Designing a nanobody against a SpoIIAA-like protein

The target, a SpoIIAA-like protein from Sphingomonadaceae: MYTARFHHDHQLLDIAWHRLFTPAEVAAYTHDITARFLAEKFRPGYRLLIDMAGCGGPQPQETLAAFRDNMRLFPKASRIAIVATGAVQRRQVTRVMTQPYLRLFDHAAAARAWLTGAAD

The starting nanobody: QLQLVESGGGLVQAGGSLRLSCTASGSTIAMGWFRQGPGKEREFVASISVSSGRTYYVDSVKGRFTISRDNAKNTLYLQMNSLKSEDTAVYYCAALSPGGGWGELHWGKGTRVTVSS

Predicted starting complex, target first:
């Protein structure tokens, strides 16, 4: 359903979604990730990547709204990168997620470079 | 304000066992144990997801320590077996709670564990 990697050298949480989620699955994923925040010693100010490119299509609107609401349970990130490959998916994210420290990317390499400070 | 109250620390001989408890005063998303040995930084020991019960451990305690939670009592436990002198530390309960804006990290005051040879 998803993979999550905690990279300590840049305080980067790298999450990739591999399928469409239900709202219940978003809640379960959120709770598991928050327990991992404790285990990995991540603190407010970390960098967050959410790669949606592998989902096989746009997430349902209710699922994106659930993700937005459940992200409030995470400690605050200093930068958020969203990888979204289609115009529909990008419009959905832009409408739902309005944080000023969030950027959209069309591929993960550019997103990671921005999150780690390699790209200005 | 979420309050975390630890208990169960004490003096124990190497190879012995202790059980730590932590009671939370309100809603939590995840809970865990950290420890700080003399002259060391605070380090992670174990954590548990409140909803799923999924657990995580630092490698040095795997197989010896067990984290668990009683949902009805809002109480976190750490069963510590086969204790070693390097386990000597102040043990802190930690929790992530649903804050007003973002997840908030809360700490207990700690309970001291001393493992003697």
């Amino acid at each position: 359903m998803y993979t999550a990697r905690f990279h300590h050298d840049h305080q980067l949480l790298d999450i990739a979604w591999h399928r469409l989620f239900t709202p219940a699955e978003v809640a379960a994923y959120t709770h598991d990730i928050t327990a991992r925040f404790l285990a990995e010693k991540f603190r407010p100010g970390y960098r967050l990547l959410i790669d949606m490119a592998g989902c096989g299509g746009p997430q349902p609107q209710e699922t994106l709204a659930a993700f937005r609401d459940n992200m409030r349970l995470f400690p605050k990130a200093s930068r958020i990168a969203i990888v979204a490959t289609g115009a529909v998916q990008r419009r959905q994210v832009t409408r739902v997620m309005t944080q000023p420290y969030l950027r959209l990317f069309d591929h993960a390499a550019a997103a990671r470079a921005w999150l780690t400070g390699a790209a200005d | 304000q979420l309050q975390l109250v630890e208990s169960g620390g004490g003096l124990v001989q190497a190879g012995g066992s202790l059980r730590l408890s932590c009671t939370a005063s309100g809603s939590t998303i995840a809970m865990g144990w950290f420890r700080q040995g003399p002259g060391k930084e605070r380090e992670f020991v174990a954590s548990i997801s409140v909803s799923s019960g999924r657990t995580y451990y630092v490698d040095s305690v795997k197989g010896r320590f067990t984290i668990s939670r009683d949902n009805a009592k809002n109480t976190l436990y750490l069963q510590m077996n086969s204790l070693k002198s390097e386990d000597t530390a102040v043990y802190y309960c930690a929790a992530l709670s649903p804050g007003g804006g973002w997840g908030e990290l809360h700490w207990g005051k700690g309970t001291r564990v001393t493992v003697s040879s």

The target site includes two helical stretches, His31 to Ala39 and Met71 to Leu73, and the loop residues Lys41, Pro44, Phe74, Pro75, Lys76 and Tyr101. Numbering is sequential along each chain rather than following an antibody scheme, and CDR1 to CDR3 are the binder's variable loops. Nothing here is measured: all structures and outcomes are computed predictions. Each step makes one substitution in the current lead, the best design so far.

Q: The starting design has no reliable pose on the target, so Gly103 in its CDR3 has no assignable contacts. Is the G103L variant predicted to outperform it at binding?

A: No, it underperforms. The pose remains uncertain, so contacts cannot explain the loss.

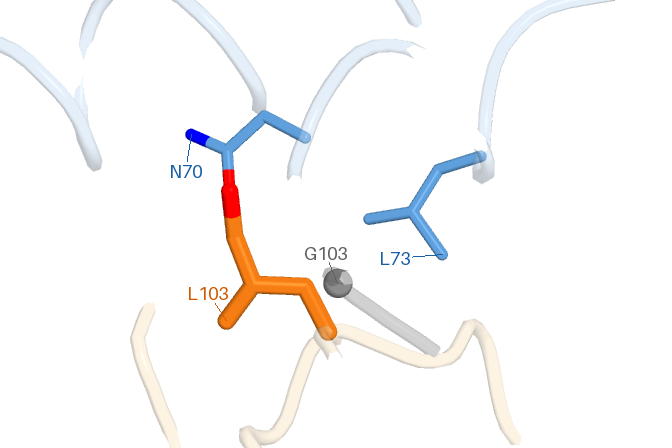
G103L near target Asn70 and Leu73, with the old binder laid onto the new pose (old side chain gray, new one orange, target residues blue). Here and below, any dashes link polar atoms that lie close in one sampled model; the text counts only contacts that most of the models share.

Q: Binder Ser49, in CDR2, also has no known partners. Is the S49T variant modelled as worse at binding the target than the current lead?

A: Yes, it is worse. Threonine adds a methyl group beside the hydroxyl, but no trustworthy pose shows why that matters.

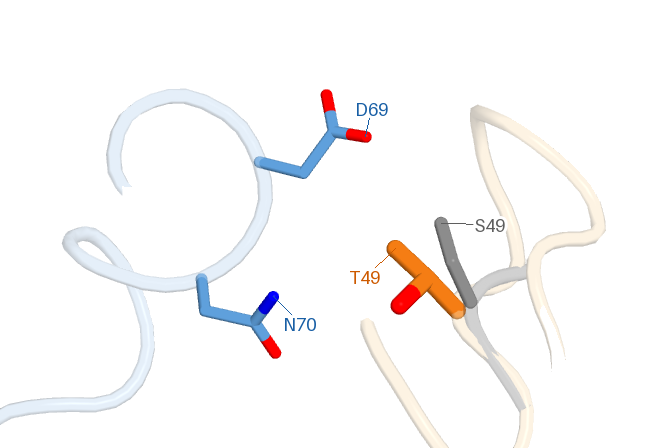
S49T near target Asp69 and Asn70, with the old binder laid onto the new pose.

Q: S49F puts an aromatic ring in place of the same serine. Does it favour predicted binding or disfavour it?

A: It disfavours it. The binder's placement is still unresolved, and the starting design remains the current lead.

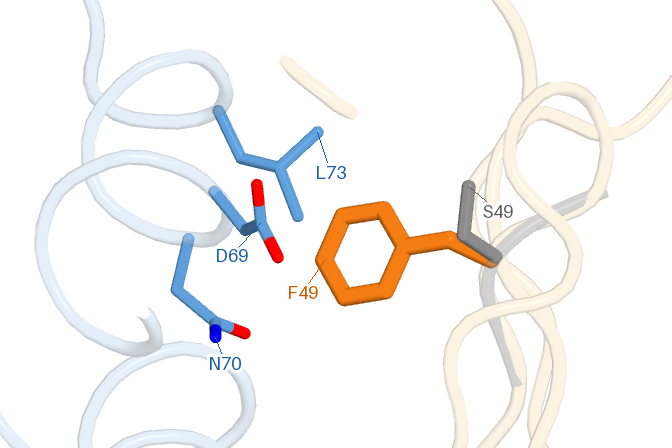
S49F near target Asp69, Asn70 and Leu73, with the old binder laid onto the new pose.

Q: Binder Trp102, in CDR3, has no defined contacts either. Is W102Y expected to compromise recognition of the target?

A: No, recognition improves, and W102Y is carried forward. A credible pose emerges, with Tyr102 lying against target Lys76 and hydrogen bonding to target Tyr101. The smaller ring, with its polar tip, probably fits this loop surface better.

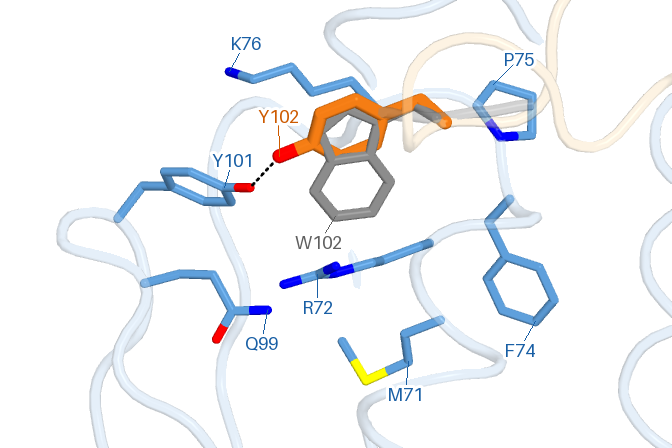
W102Y with target Pro75, Lys76 and Tyr101.

Q: Binder Ala30, in CDR1, touches target Thr34 and Ala35. Is the A30V variant predicted to bind worse than the current lead?

A: No, it is better, and becomes the current lead. Val30 meets target Ala35 and Leu38, and binder Leu96 gains target Pro75. Binder Ile29 leaves target His31 and Thr34, and binder Ser47 loses its hydrogen bond to the target's Ala35 backbone. The new hydrophobic packing seems to outweigh these losses.

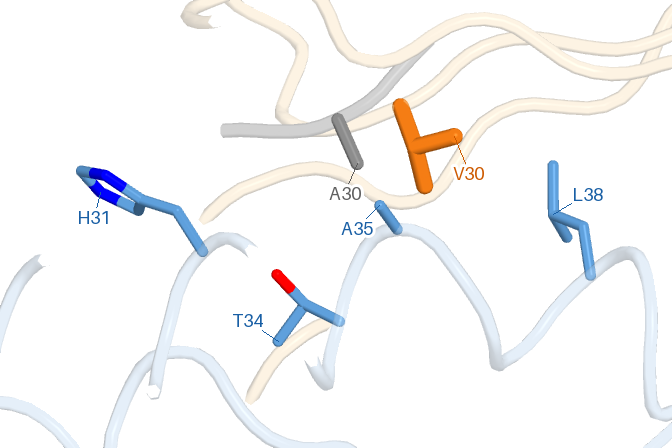
A30V with target Thr34, Ala35 and Leu38.

Q: Binder Gly103 now forms backbone-to-backbone hydrogen bonds with target Arg72 and Phe74. Which way does predicted affinity move with G103D?

A: Sharply downward, and the pose becomes unreliable. So close an approach may leave too little room for aspartate, or for the water its charge needs.

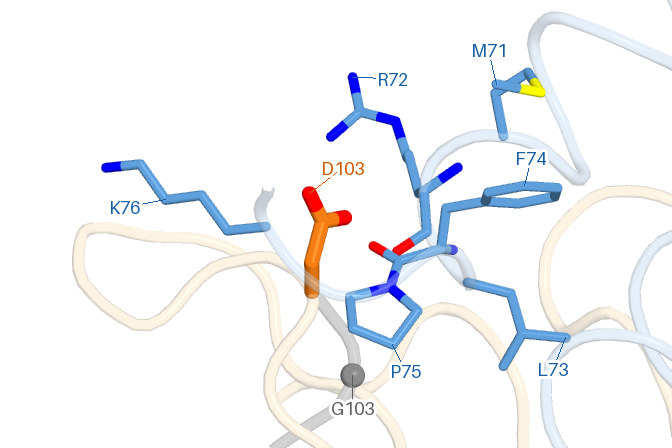
G103D with target Arg72, Leu73, Phe74 and Pro75.

Q: Binder Pro98, in CDR3, only grazes target Leu73. Does the P98Y variant outperform the current lead in modelled binding?

A: No, it falls far short, with no dependable pose. Proline may hold the loop in shape, or the tyrosine ring may be too large here.

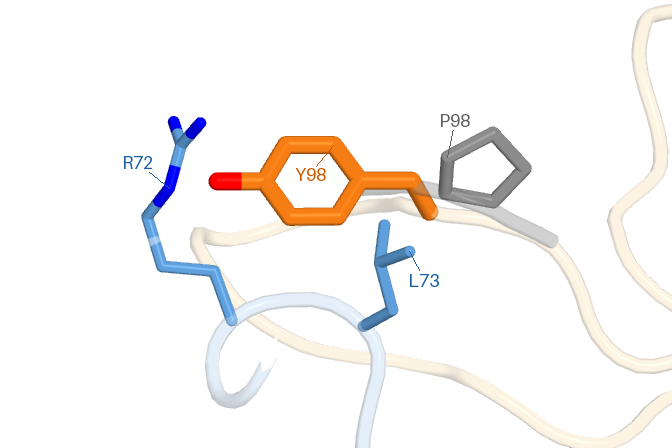
P98Y with target Arg72 and Leu73.

Q: Binder Val30 rests on target Ala35 and Leu38. Is the V30M variant expected to bind the target less well than the current lead?

A: Yes, much less well, and its placement is uncertain. A long, flexible side chain probably suits this helix face less than compact valine does.

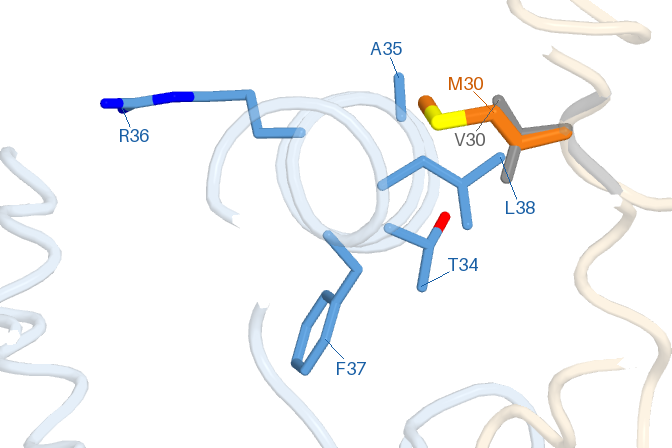
V30M laid onto the earlier pose, with target Thr34, Ala35 and Leu38.

Q: Binder Leu96, early in CDR3, contacts target Thr34 and Pro75. Does L96V favour computed binding or disfavour it?

A: It strongly disfavours it, leaving no clear pose. Valine is also hydrophobic, but may be too short to bridge the target's helix and loop.

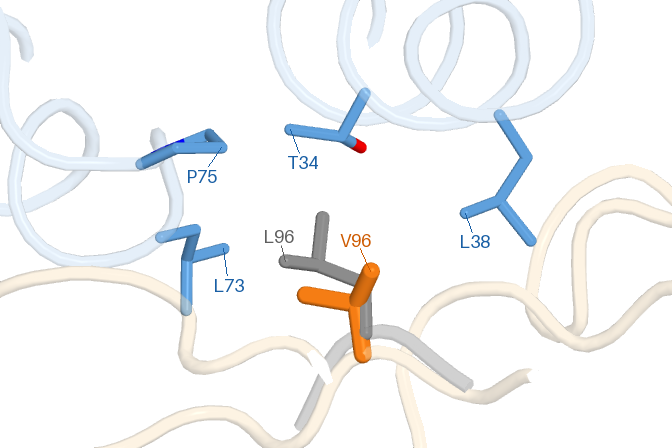
L96V laid onto the earlier pose, with target Thr34, Leu38 and Pro75.

Q: Binder Tyr102 lies against target Lys76 and hydrogen bonds to target Tyr101. Does Y102G compromise predicted recognition?

A: Yes, severely. The binder no longer docks convincingly, probably because glycine both removes the side chain making those contacts and loosens a loop already rich in glycine.

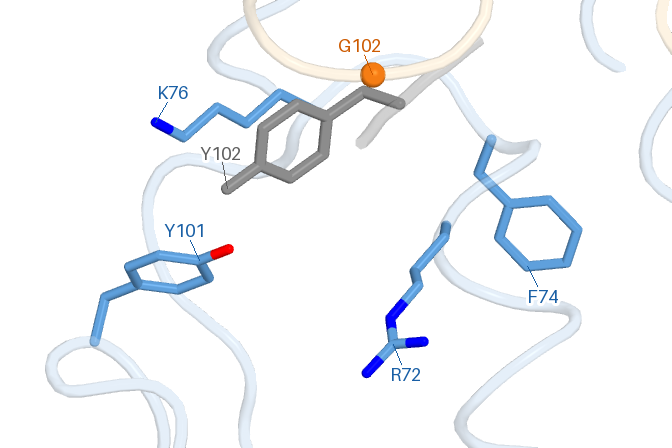
Y102G with target Lys76 and Tyr101.

Q: Binder Ser47, on the strand entering CDR2, sits against target Leu38. Is the S47Y variant a worse predicted binder than the current lead?

A: Yes, far worse, and its pose cannot be trusted. Serine already reaches the target, so a ring would likely crowd the helix.

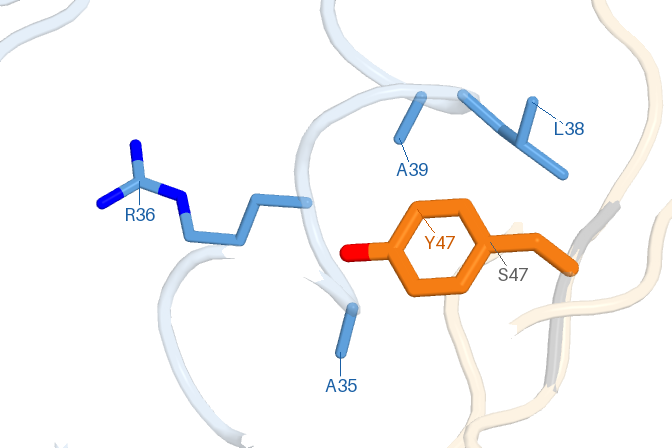
S47Y laid onto the earlier pose, with target Ala35, Leu38 and Ala39.

Q: Binder Tyr56, on the strand leaving CDR2, covers target Ala35, Arg36 and Ala39. In which direction does modelled affinity move with Y56V?

A: Steeply downward, with no settled pose. Small alanines leave a shallow helix surface that a broad ring can presumably cover and valine cannot.

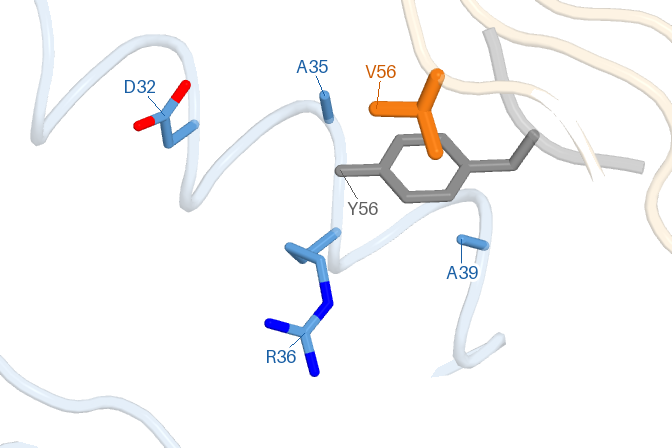
Y56V with target Ala35, Arg36 and Ala39.

Q: G103M adds a long, uncharged side chain where binder Gly103 pairs with the backbone of target Arg72 and Phe74. Is this variant predicted to outperform the current lead?

A: No, it underperforms badly and has no reliable pose. Since methionine is neutral, the result suggests that bulk is enough to disturb this position.

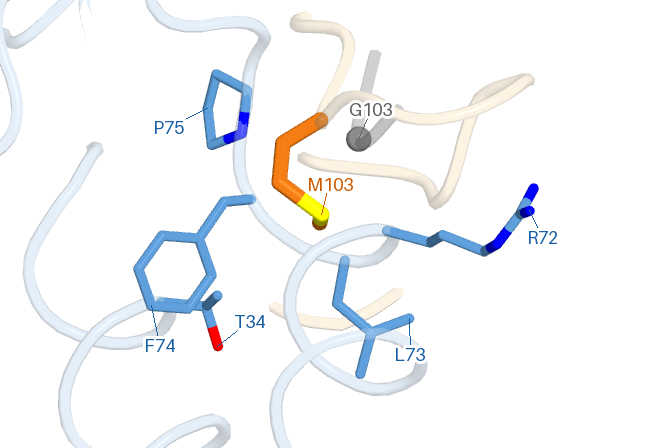
G103M laid onto the earlier pose, with target Arg72, Leu73 and Phe74.

Q: G103A adds a methyl group to the same glycine, beside target Arg72 and Phe74. Is this variant computed to bind worse than the current lead?

A: No, it is far better, and G103A is carried forward. Ala103 keeps both backbone hydrogen bonds and nestles against target Leu73, Phe74 and Pro75. A methyl apparently fills a space too tight for the larger residues tried.

Elsewhere, binder Leu96, Pro98 and Leu105 gain packing with target Phe37, Leu73 and Pro44, respectively. Binder Val30 loses target Ala35, binder Leu96 loses target Thr34, and binder Tyr102 gives up its hydrogen bond to target Tyr101, which therefore seems dispensable.

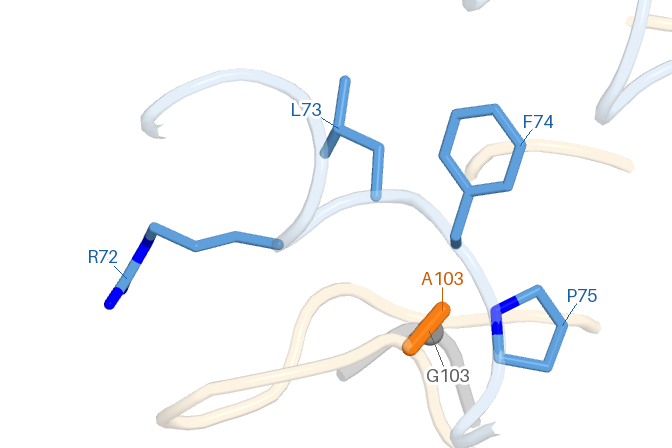
G103A with target Arg72, Leu73, Phe74 and Pro75.

Q: Binder Val30 now leans on target Leu38 alone. Does V30F favour predicted binding or disfavour it?

A: It disfavours it heavily. Phe30 reaches target His31, Thr34, Ala35 and Leu38, binder Ser49 and Tyr56 gain target His31, and binder Glu41 forms a salt bridge with target Lys41. However, binder Phe44 and Ser47 both lose target Leu38, and Phe44 also loses target Lys41. The ring may tilt the binder away from packing that matters more than the contacts gained.

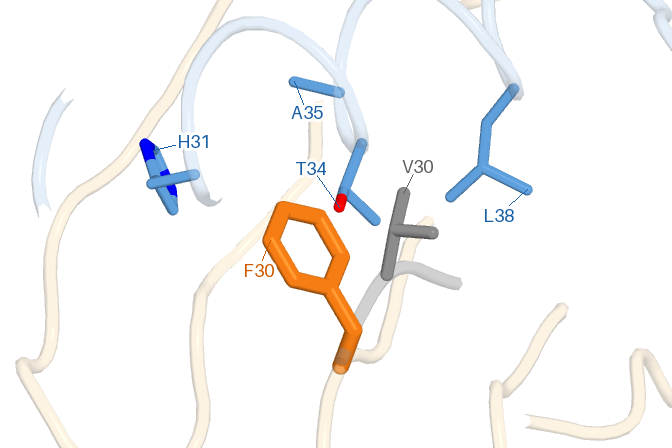
V30F with target His31, Thr34, Ala35 and Leu38.

Q: In the current lead, binder Ser49 just brushes target Ala35. Does S49F compromise modelled recognition in this setting?

A: Yes, greatly, and the pose becomes doubtful. There may be little spare room here, which would also fit the earlier threonine and phenylalanine results.

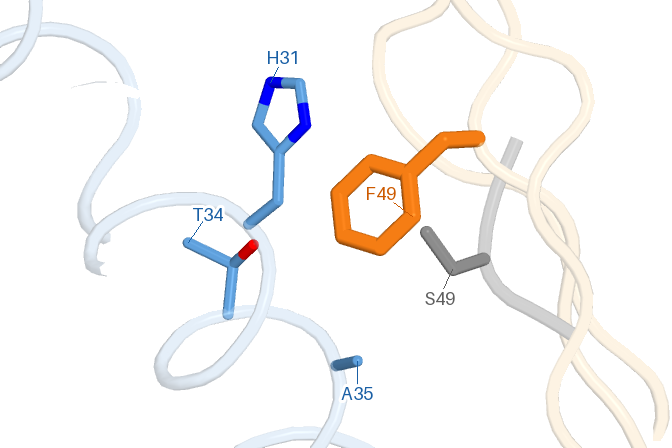
S49F with target His31, Thr34 and Ala35.

Q: Binder Leu96 now lies against target Phe37 and Pro75. Is the L96Q variant expected to bind worse than the current lead?

A: Yes, far worse, with no convincing pose. Glutamine has the reach that valine lacks, but its polar amide is probably a poor match for these nonpolar rings.

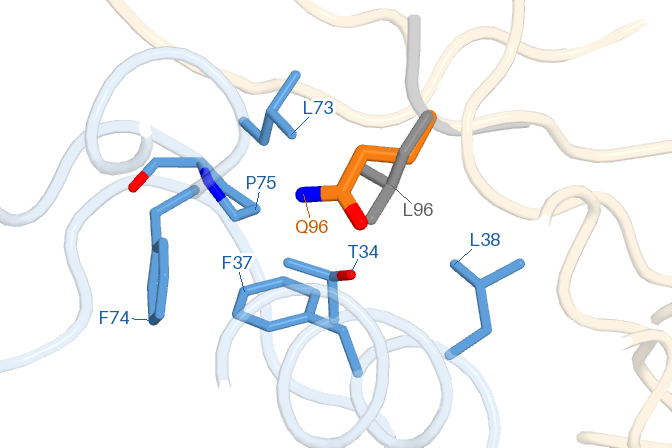
L96Q laid onto the earlier pose, with target Phe37, Leu38 and Pro75.

The best design overall carries A30V, W102Y and G103A, and is predicted to bind far better than the start, with a confidently modelled interface.

Its sequence: QLQLVESGGGLVQAGGSLRLSCTASGSTIVMGWFRQGPGKEREFVASISVSSGRTYYVDSVKGRFTISRDNAKNTLYLQMNSLKSEDTAVYYCAALSPGGGYAELHWGKGTRVTVSS

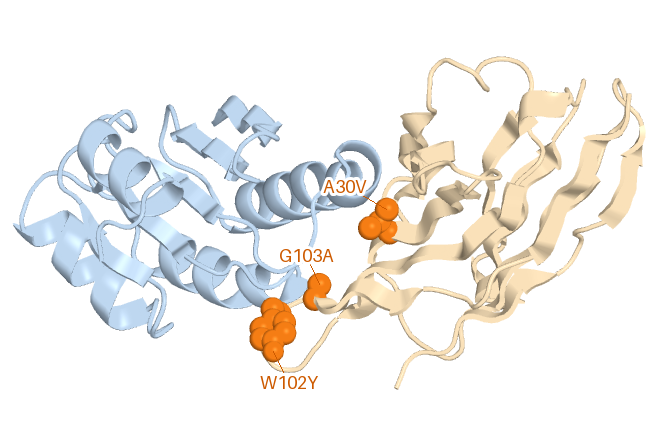
The final complex, with the target pale blue, the binder pale orange and side chains that differ from the start as orange spheres.

The predictions favour a binder that engages two neighbouring patches. At the first, CDR3 follows the target from Arg72 to Lys76. Binder position 103 does best with alanine, which combines backbone hydrogen bonding with close packing, and position 102 with tyrosine against target Lys76. Binder Ile29 and Pro98 meet target Leu73, while the backbone of binder Gly100 hydrogen bonds to target Arg72. Binder position 96 favours a hydrophobic side chain with leucine's reach, spanning target Phe37 and Pro75, and binder Leu105 adds contact with target Pro44.

At the second patch, binder Val30, Phe34, Phe44 and Ser47 surround target Leu38. The predictions favour a compact, branched hydrophobic residue at binder position 30, small serines at 47 and 49, and an aromatic ring at 56 across the helix. Binder Ser51 supplies a hydrogen bond to target His31, though no step tests it.

The predictions argue against anything larger than alanine at binder position 103, extra bulk at 30, 47, 49 or 98, a shorter or polar residue at 96, and removing the ring at 56 or 102. They reward a snug fit around target Leu38 and Pro75 more than added contact for its own sake.